# An antibody Fv against a CopY family transcriptional regulator

The target is a CopY family transcriptional regulator from Planctomycetota, or possibly one domain of it. Its site combines helices, strands and loops, and presents both charged and nonpolar side chains. All structures and outcomes here are computed rather than measured, and real binding may differ.

Target sequence: MARKKSSNAKGTLPPAELDVLACIWKQGPTTARQIRQMMLKYRPMAHGSVVTLLTRLEHKNYVTREKGPVGKAFIYKCKDKPEVVHKKLVKDMLTRVFNGNVNAMINTVRSAAR

Starting antibody: VH: QVQLVQSGAEVKKPGSSVKVSCKASGGSLSRYSVSWVRQAPGQGLEWMGWILPQLGYPNYAQKFQGRVIITADESSNTAYMELNSLKSEDTAVYYCAKGREPDDPDIPVNWNRAFDIWGQGTMVTVSS VL: DIVLTQTPLSLPVSLGDQASISCRSSQSLLGYDGDTYLHWYLQKPGQSPKLLIYKVSNRASGVPDRFSGSGSGTDFTLKISRVEAEDLGVYFCSQTKYWPLLTFGAGTKLELK

Folding the sequences together gives this model.
């Protein structure tokens, strides 16, 4: 577990996928249309592009979908509590960027927040 | 300015069902969440479930799964809660409540908002 | 999943007293977005609950400034600087951190000595 491992099989989230996932963390169960609406100010994209990102997130087991009632829009929900995913993302960065050095990562976080 | 007016008190027999209405005025149901909360005599508040009327998507507390149906009719601006297979312990005041609306009109309604407006409550008495 | 424990369950006061009500959560209510999802309601005798404070310290519309909320993480306090007769009733804390579940504390009854 300490050296390079296959965490990229499940843990890698490109920026656009992370933006979509964060919308669901904020909203709870929601639709592609609502996610597009939330992202309009900082990541405008076509509805189909949002659906593609959601499909990738579903494949990676970050979200599930179910058919909504009347009108048939899919409802997307996070599979895990946000903290589970946050820990995973932090662990990936610690491993890949900081080579396991917790203090170096903490110092970088503090510097970046300034 | 939003007001929630609920249907009147009901007396029900065990095993029957009740459907309580919650009519909104002063704003569209699609702009906020609606929750149902009950309070048995002398007891605290118990959350039963939510609906986002814009999505037509309800969610229920585990205790009520299978017995409660929460719906909304945007054309009449009314939310409903139906509780089936009534028991004496279902005797309670049933409240509807709306979640606070987002300040920014571009932000869709969500679930994590406090309830700023409550209906007057509907007493449901279940007795044999 | 998240349990809210209120203390005290009953708080006898005289009019004009300062009152302090505690709500403790079994888990942190700090959201990933930096907001903390702890709210306070007052239910006066024979009435529906009314929102007092949302997200720890924000007073709802029409709520007097003698009401203040504070706290972080798991520990929260509602204070009333000078209790008035209209403040009597049951105070509930509530959390909305985790979709989809909302929970309430058991309540604190504010009543005259």
């Amino acid at each position: 577990m300490a050296r390079k491992k296959s965490s990229n099989a499940k843990g890698t989230l490109p920026p656009a996928e992370l933006d979509v996932l964060a919308c669901i963390w904020k909203q709870g169960p929601t639709t592609a249309r609502q996610i597009r609406q939330m992202m309009l100010k900082y990541r405008p994209m076509a509805h189909g592009s949002v659906v593609t990102l959601l499909t990738r997130l579903e494949h990676k087991n970050y979200v599930t979908r179910e058919k909504g009632p009347v009108g048939k829009a899919f409802i997307y929900k996070c599979k895990d509590k946000p903290e589970v995913v946050h820990k995973k993302l932090v662990k990936d960065m610690l491993t890949r960027v900081f080579n396991g050095n917790v203090n170096a990562m903490i110092n970088t976080v503090r510097s970046a927040a300034r | 300015q939003v007001q929630l007016v609920q249907s009147g008190a009901e007396v029900k027999k065990p095993g029957s069902s009740v459907k309580v209405s919650c009519k909104a005025s002063g704003g569209s149901l699609s702009r906020y969440s609606v929750s149902w909360v009950r309070q048995a005599p002398g007891q605290g508040l118990e959350w039963m479930g939510w609906i986002l009327p814009q999505l037509g998507y309800p969610n229920y507390a585990q205790k009520f799964q299978g017995r409660v149906i929460i719906t909304a009719d945007e054309s009449s601006n009314t939310a409903y809660m139906e509780l089936n297979s009534l028991k004496s312990e279902d005797t309670a005041v049933y409240y509807c409540a709306k979640g606070r609306e987002p300040d920014d009109p571009d932000i869709p309604v969500n679930w994590n908002r406090a309830f700023d407006i409550w209906g007057q409550g509907t007493m449901v008495t279940v007795s044999s | 999943d998240i349990v809210l424990t209120q203390t005290p369950l009953s708080l006898p006061v005289s009019l004009g007293d300062q009152a302090s009500i505690s709500c403790r959560s079994s888990q942190s209510l700090l959201g990933y977005d930096g907001d903390t999802y702890l709210h306070w309601y007052l239910q006066k005798p024979g009435q529906s609950p009314k929102l007092l404070i949302y997200k720890v310290s924000n007073r709802a519309s029409g709520v007097p400034d003698r009401f203040s909320g504070s706290g972080s993480g798991t520990d929260f306090t509602l204070k009333i600087s000078r209790v008035e007769a209209e403040d009597l009733g049951v105070y509930f804390c509530s959390q909305t951190k985790y979709w989809p579940l909302l929970t309430f504390g058991a309540g604190t009854k504010l009543e005259l000595k």

Antibody residues carry the prefix H: (heavy chain) or L: (light chain), and target residues have none. Numbering is sequential along each chain. Each mutant is compared with the parent sequence, meaning the best design up to that point.

## CDR-H2 and CDR-L3

Against the target, the H:Q54I + H:L55I + L:P100D mutant is predicted to perform better than the starting antibody. H:Q54 hydrogen-bonds to Q34, which the isoleucine only grazes. At H:55, leucine lies against Q34 and I75, whereas isoleucine, branched nearer the backbone, meets Q27, T30 and Q34. Neither residue at L:100 makes a lasting contact.

Elsewhere, H:Y57 reaches K77, H:N110 bonds to the K26 backbone and H:W111 meets K26. The loops may sit more snugly, although no single replacement can be credited. All three enter the parent sequence.

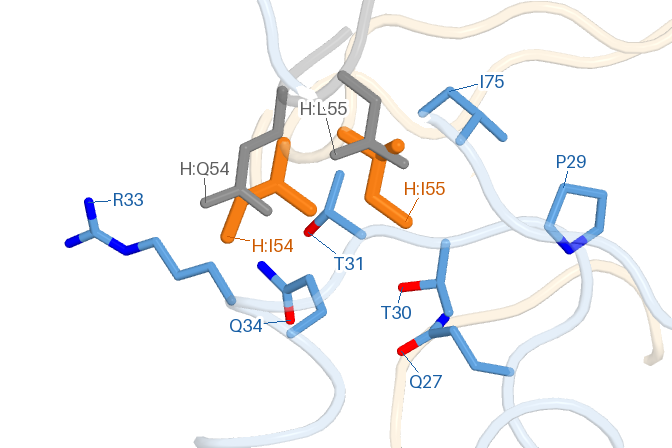
H:L55I and H:Q54I, with old side chains in gray, new ones in orange, and target residues including Q27, T30, Q34 and I75 in blue. These views use one predicted model apiece and draw its polar contacts as dashes; the text follows the consensus of the predictions, so the two can differ.

Modelled with the target, H:I55L + H:N110S + L:W99H appears to be a far weaker binder. In the parent, H:I55 and H:N110 both touch Q27, and L:W99 covers G28, P29 and K77. The mutant cannot be placed reliably, so contacts cannot show which replacement is responsible. It is discarded.

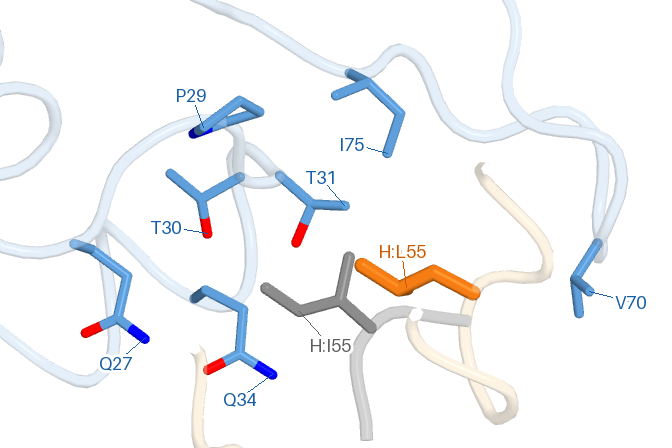
H:I55L beside target Q27, T30, Q34 and I75.

If L:W99I is made alone, binding is expected to be much poorer. Isoleucine keeps P29 but loses G28 and K77, suggesting that this surface needs the broad, flat indole. The heavy chain also loses its contacts with K26 and K77, despite new packing of H:D106 against K41. Tryptophan stays.

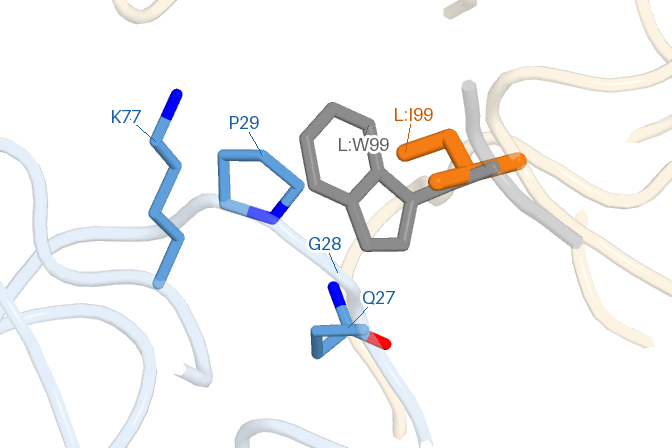
L:W99I beside target Q27, G28, P29 and K77.

## CDR-H3 and the light-chain loops

H:V109D leaves predicted affinity about the same. Both residues hydrogen-bond to Q27 through their own backbone, which probably explains the tolerance for such different side chains. The H:P108 contact with M38 and the L:K97 salt bridge to E83 disappear without evident net cost. The parent sequence keeps valine.

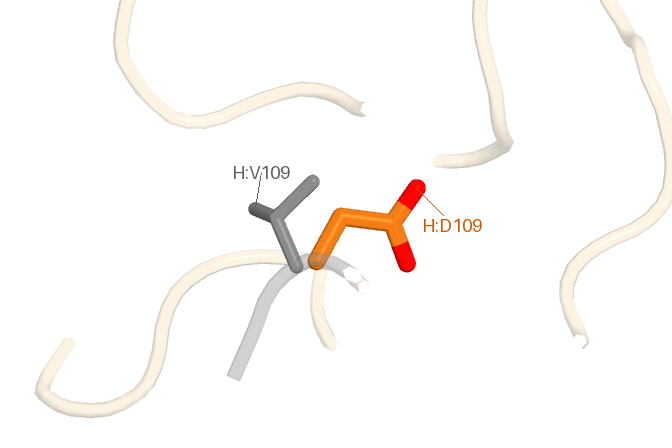
H:V109D, with no target residue close enough to be drawn.

For H:D106E + H:N110L + L:Y32I, the computed result is weaker binding. Glutamate at H:106 gives up the K41 salt bridge and merely brushes Q37. Leucine at H:110 still touches Q27 but has no side-chain amide to bond to the K26 backbone, and H:W111 loses K26 and Q27. Isoleucine at L:32 preserves packing against W25, P82 and H86, but not tyrosine's bond to the K26 backbone. The lost polar interactions plausibly share the blame, and none of the replacements is kept.

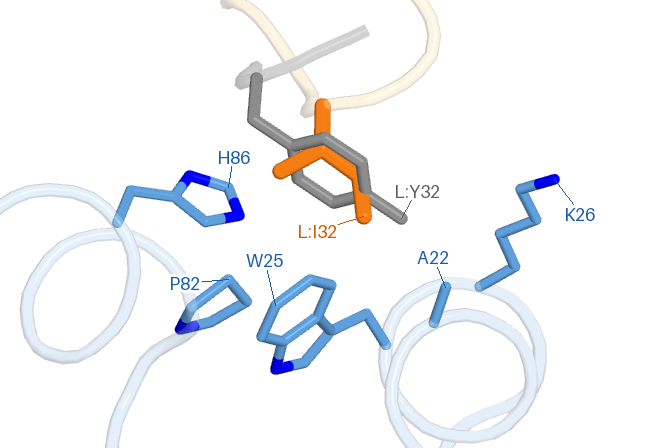
L:Y32I beside target W25, K26, P82 and H86.

The L:L101D mutant is predicted to outperform the parent sequence. Neither leucine nor aspartate touches the target consistently, so the effect is presumably indirect, perhaps through loop positioning. H:L52 now meets Q27, and H:Y57 adds packing against E66 and P69, while H:W111 releases K26 and the L:K97 salt bridge to E83 lapses. The replacement is carried forward.

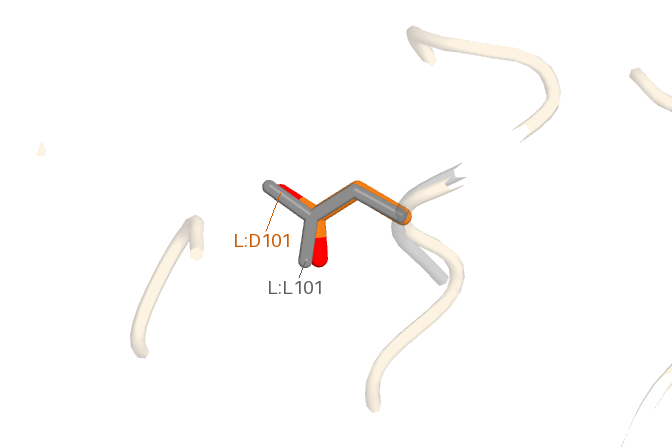
L:L101D, with no target residue near enough to show.

In the modelled complex, H:I55L + L:Y32F + L:W99V is a much weaker binder than this new parent. Leucine exchanges firm packing against Q27, T30 and Q34 for scattered, glancing contacts. Phenylalanine retains W25 and H86 but trades P82 for K26. Valine at L:99 holds only P29, as isoleucine does, making the missing indole a likely contributor. The parent sequence stands.

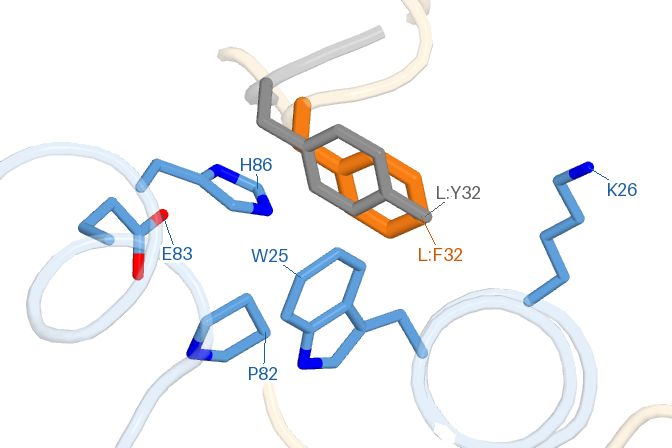
L:Y32F beside target W25, K26, P82 and H86.

## The CDR-H2 contact surface

With H:G56F, binding is expected to be poorer. Glycine scarcely reaches P69 and V70, whereas phenylalanine rests against P69 and K72. However, H:I55 moves from T30 to T31 and I75, H:Y57 loses P69, and H:L52 loses Q27. The ring seems to gain its contacts by displacing its neighbours, and glycine is retained.

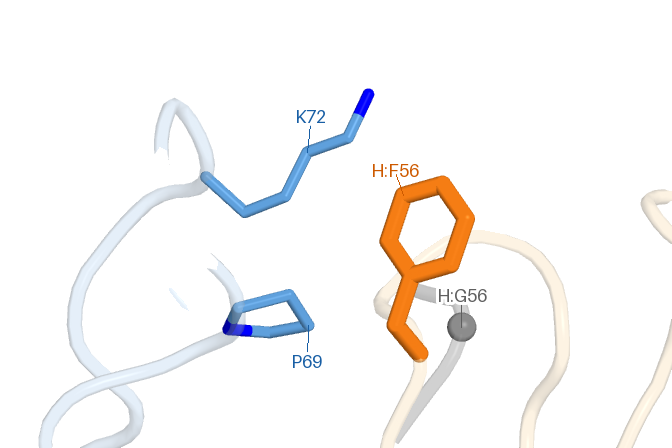
H:G56F beside target P69 and K72.

H:I55L + H:Y57L + L:K97E sharply lowers predicted affinity. The parent's H:Y57 lies across P29, E66, P69, I75 and K77 and hydrogen-bonds to E66 and K77, while L:K97 has only marginal contact with E83. Leucine offers neither tyrosine's ring nor its hydroxyl, and glutamate could repel E83. These explanations remain tentative because no dependable bound arrangement emerges. The mutant is dropped.

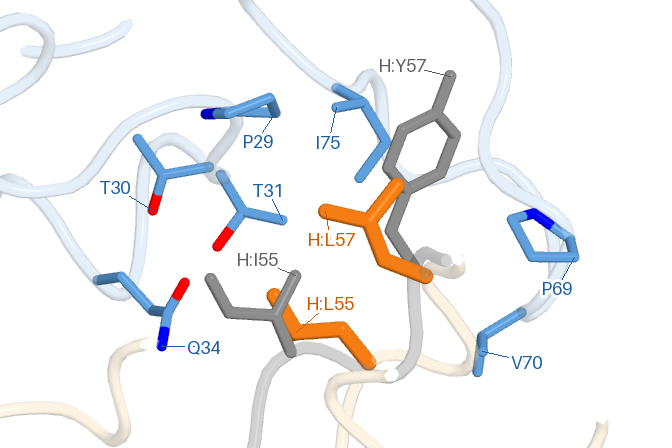
H:Y57L and H:I55L beside target P29, T30, Q34, P69 and I75.

The prediction for H:I55T + H:Y57L + L:Y98P is much weaker binding. Both heavy-chain positions are left with only I75 in place of their broad contacts. Proline at L:98 loses tyrosine's packing against K81 and E83 and its hydrogen bond to E83. The antibody shifts, bringing L:W99 onto C78 and P82 and L:D100 into a salt bridge with K81. These gains apparently do not compensate, and the parent sequence is unchanged.

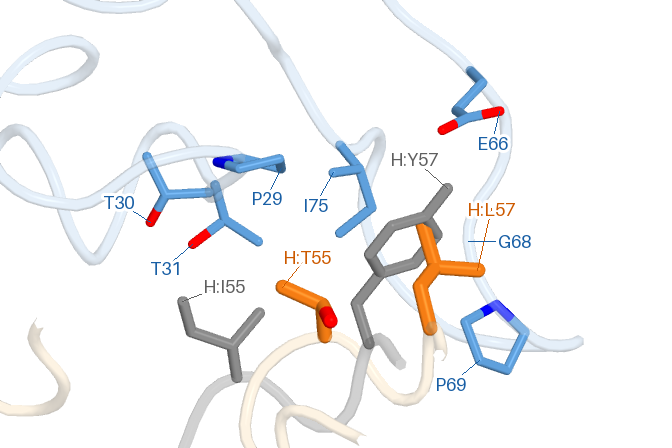
H:Y57L and H:I55T beside target P29, T30, E66, P69 and I75.

## CDR-H3 beside target K26 and Q27

Against the target, H:N110Y is predicted to perform worse than the parent sequence. Asparagine bonds to the K26 backbone and leans on Q27, whereas tyrosine makes no persistent contact, perhaps because it is too large for this space. H:W111 takes over the backbone bond, but the H:L52 contact with Q27 and the H:Y57 contact with P69 are lost. Asparagine stays.

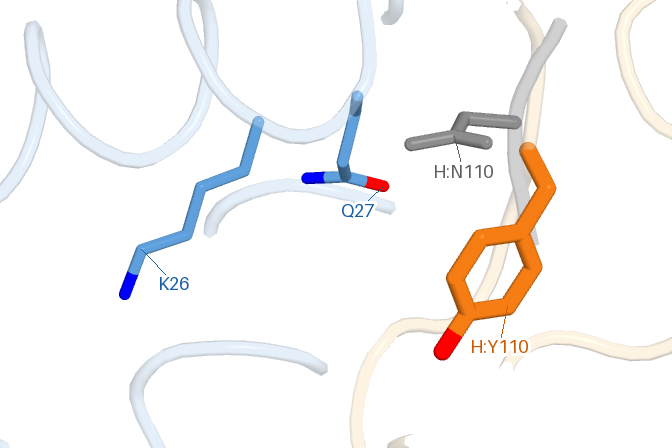
H:N110Y beside target K26 and Q27.

As modelled, H:P108W + H:V109T + H:N110S seems a weaker binder. Tryptophan meets Q34 instead of proline's partner M38. The hydrogen bonds from H:109 to Q27 and from H:110 to K26 fade to slight contacts, and H:I55 loses Q34. Removing the rigid proline may loosen the loop, and serine may be too short, but these effects cannot be separated. None of the replacements is adopted.

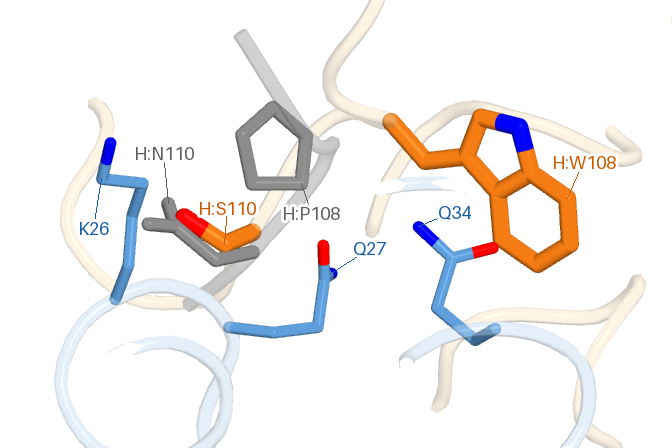
H:P108W and H:N110S beside target K26, Q27 and Q34, with the old binder laid onto the new pose.

## CDR-H2 and CDR-L1

If H:I55Q is made, binding is expected to be poorer. Glutamine hydrogen-bonds to Q34 and the P29 backbone and touches I75, but gives up isoleucine's packing against Q27, T30 and Q34. Neighbouring H:Y57 also loses P29 and P69. A compact nonpolar fit appears to be worth more here than added hydrogen bonds, and isoleucine is retained.

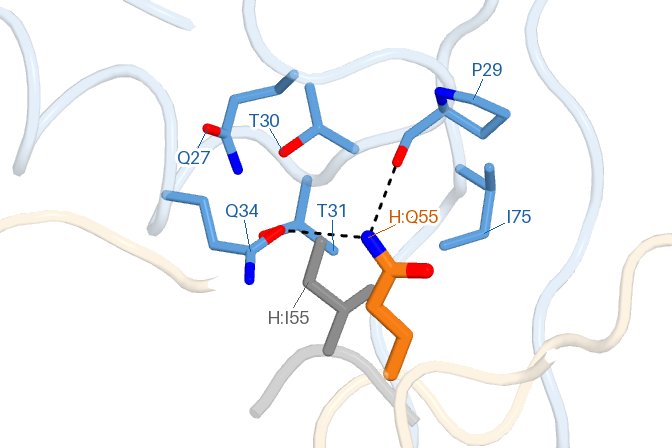
H:I55Q beside target Q27, P29, T30, Q34 and I75.

L:Y32E greatly reduces computed affinity. Tyrosine lies against the rings of W25, P82 and H86, while glutamate keeps only H86. A carboxylate probably suits this largely nonpolar patch poorly, particularly with E83 nearby. The L:K97 salt bridge to E83 returns without rescuing the mutant, so tyrosine stays.

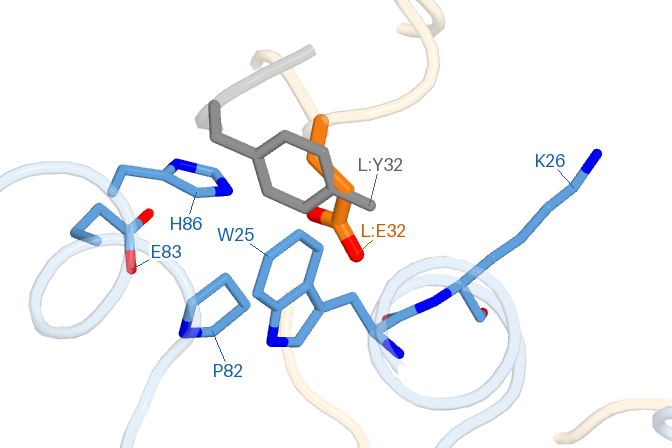
L:Y32E beside target W25, P82, E83 and H86.

For H:G56R + H:Y57W + H:V109S, the computed result is far weaker binding. Arginine settles against V70, which glycine only grazes, and serine preserves the backbone bond to Q27. Tryptophan holds P29 and I75 but loses E66, P69 and K77, including tyrosine's hydrogen bonds. Aromatic bulk alone may therefore be insufficient at H:57, although crowding at H:56 could also contribute. The mutant is set aside.

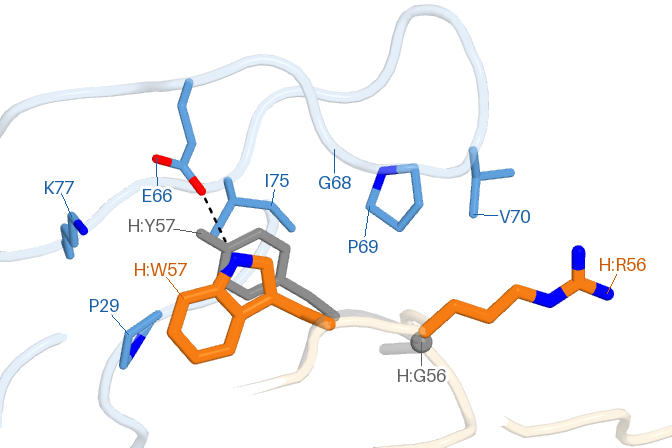
H:Y57W and H:G56R beside target P29, E66, P69, V70, I75 and K77.

## The whole interface

The best design carries H:Q54I + H:L55I + L:P100D + L:L101D. It is predicted to bind far better than the starting antibody, and its interface is modelled with confidence.

Final antibody: VH: QVQLVQSGAEVKKPGSSVKVSCKASGGSLSRYSVSWVRQAPGQGLEWMGWILPIIGYPNYAQKFQGRVIITADESSNTAYMELNSLKSEDTAVYYCAKGREPDDPDIPVNWNRAFDIWGQGTMVTVSS VL: DIVLTQTPLSLPVSLGDQASISCRSSQSLLGYDGDTYLHWYLQKPGQSPKLLIYKVSNRASGVPDRFSGSGSGTDFTLKISRVEAEDLGVYFCSQTKYWDDLTFGAGTKLELK

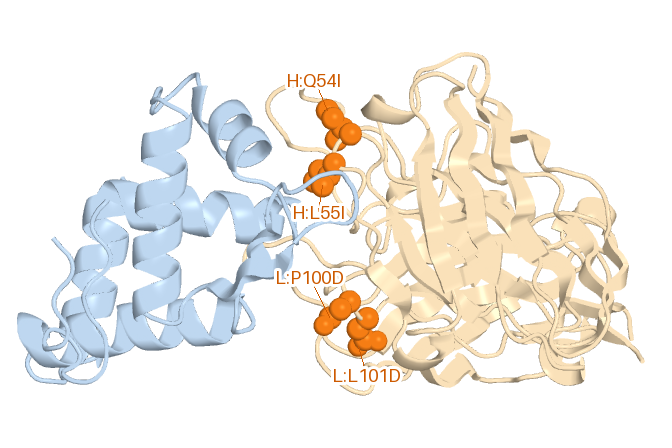
The final complex, with the target in pale blue, the antibody in pale orange, and side chains that differ from the start as orange spheres.

The predictions favor a binder that surrounds the target's W25 to T30 stretch with closely fitted side chains. Single replacements support a broad indole at L:99 over G28, P29 and K77, a compact branched hydrophobe at H:55, a small amide at H:110 for the K26 backbone, and an uncharged ring at L:32 against W25, P82 and H86. Combined mutants suggest, less directly, tyrosines that both pack and hydrogen-bond at H:57 (to E66 and K77) and L:98 (to E83), along with aspartate at H:106 opposite K41 and proline at H:108 against M38. H:109 acts through its backbone and tolerates aspartate, while aspartate at L:101 is favored without steady target contact.

The predictions disfavor shrinking L:W99, placing an acid at L:32, and adding bulky rings at H:56 or H:110. They also disfavor trading the nonpolar fit at H:55 for hydrogen bonds, especially when the new contacts come at the expense of those made by H:Y57.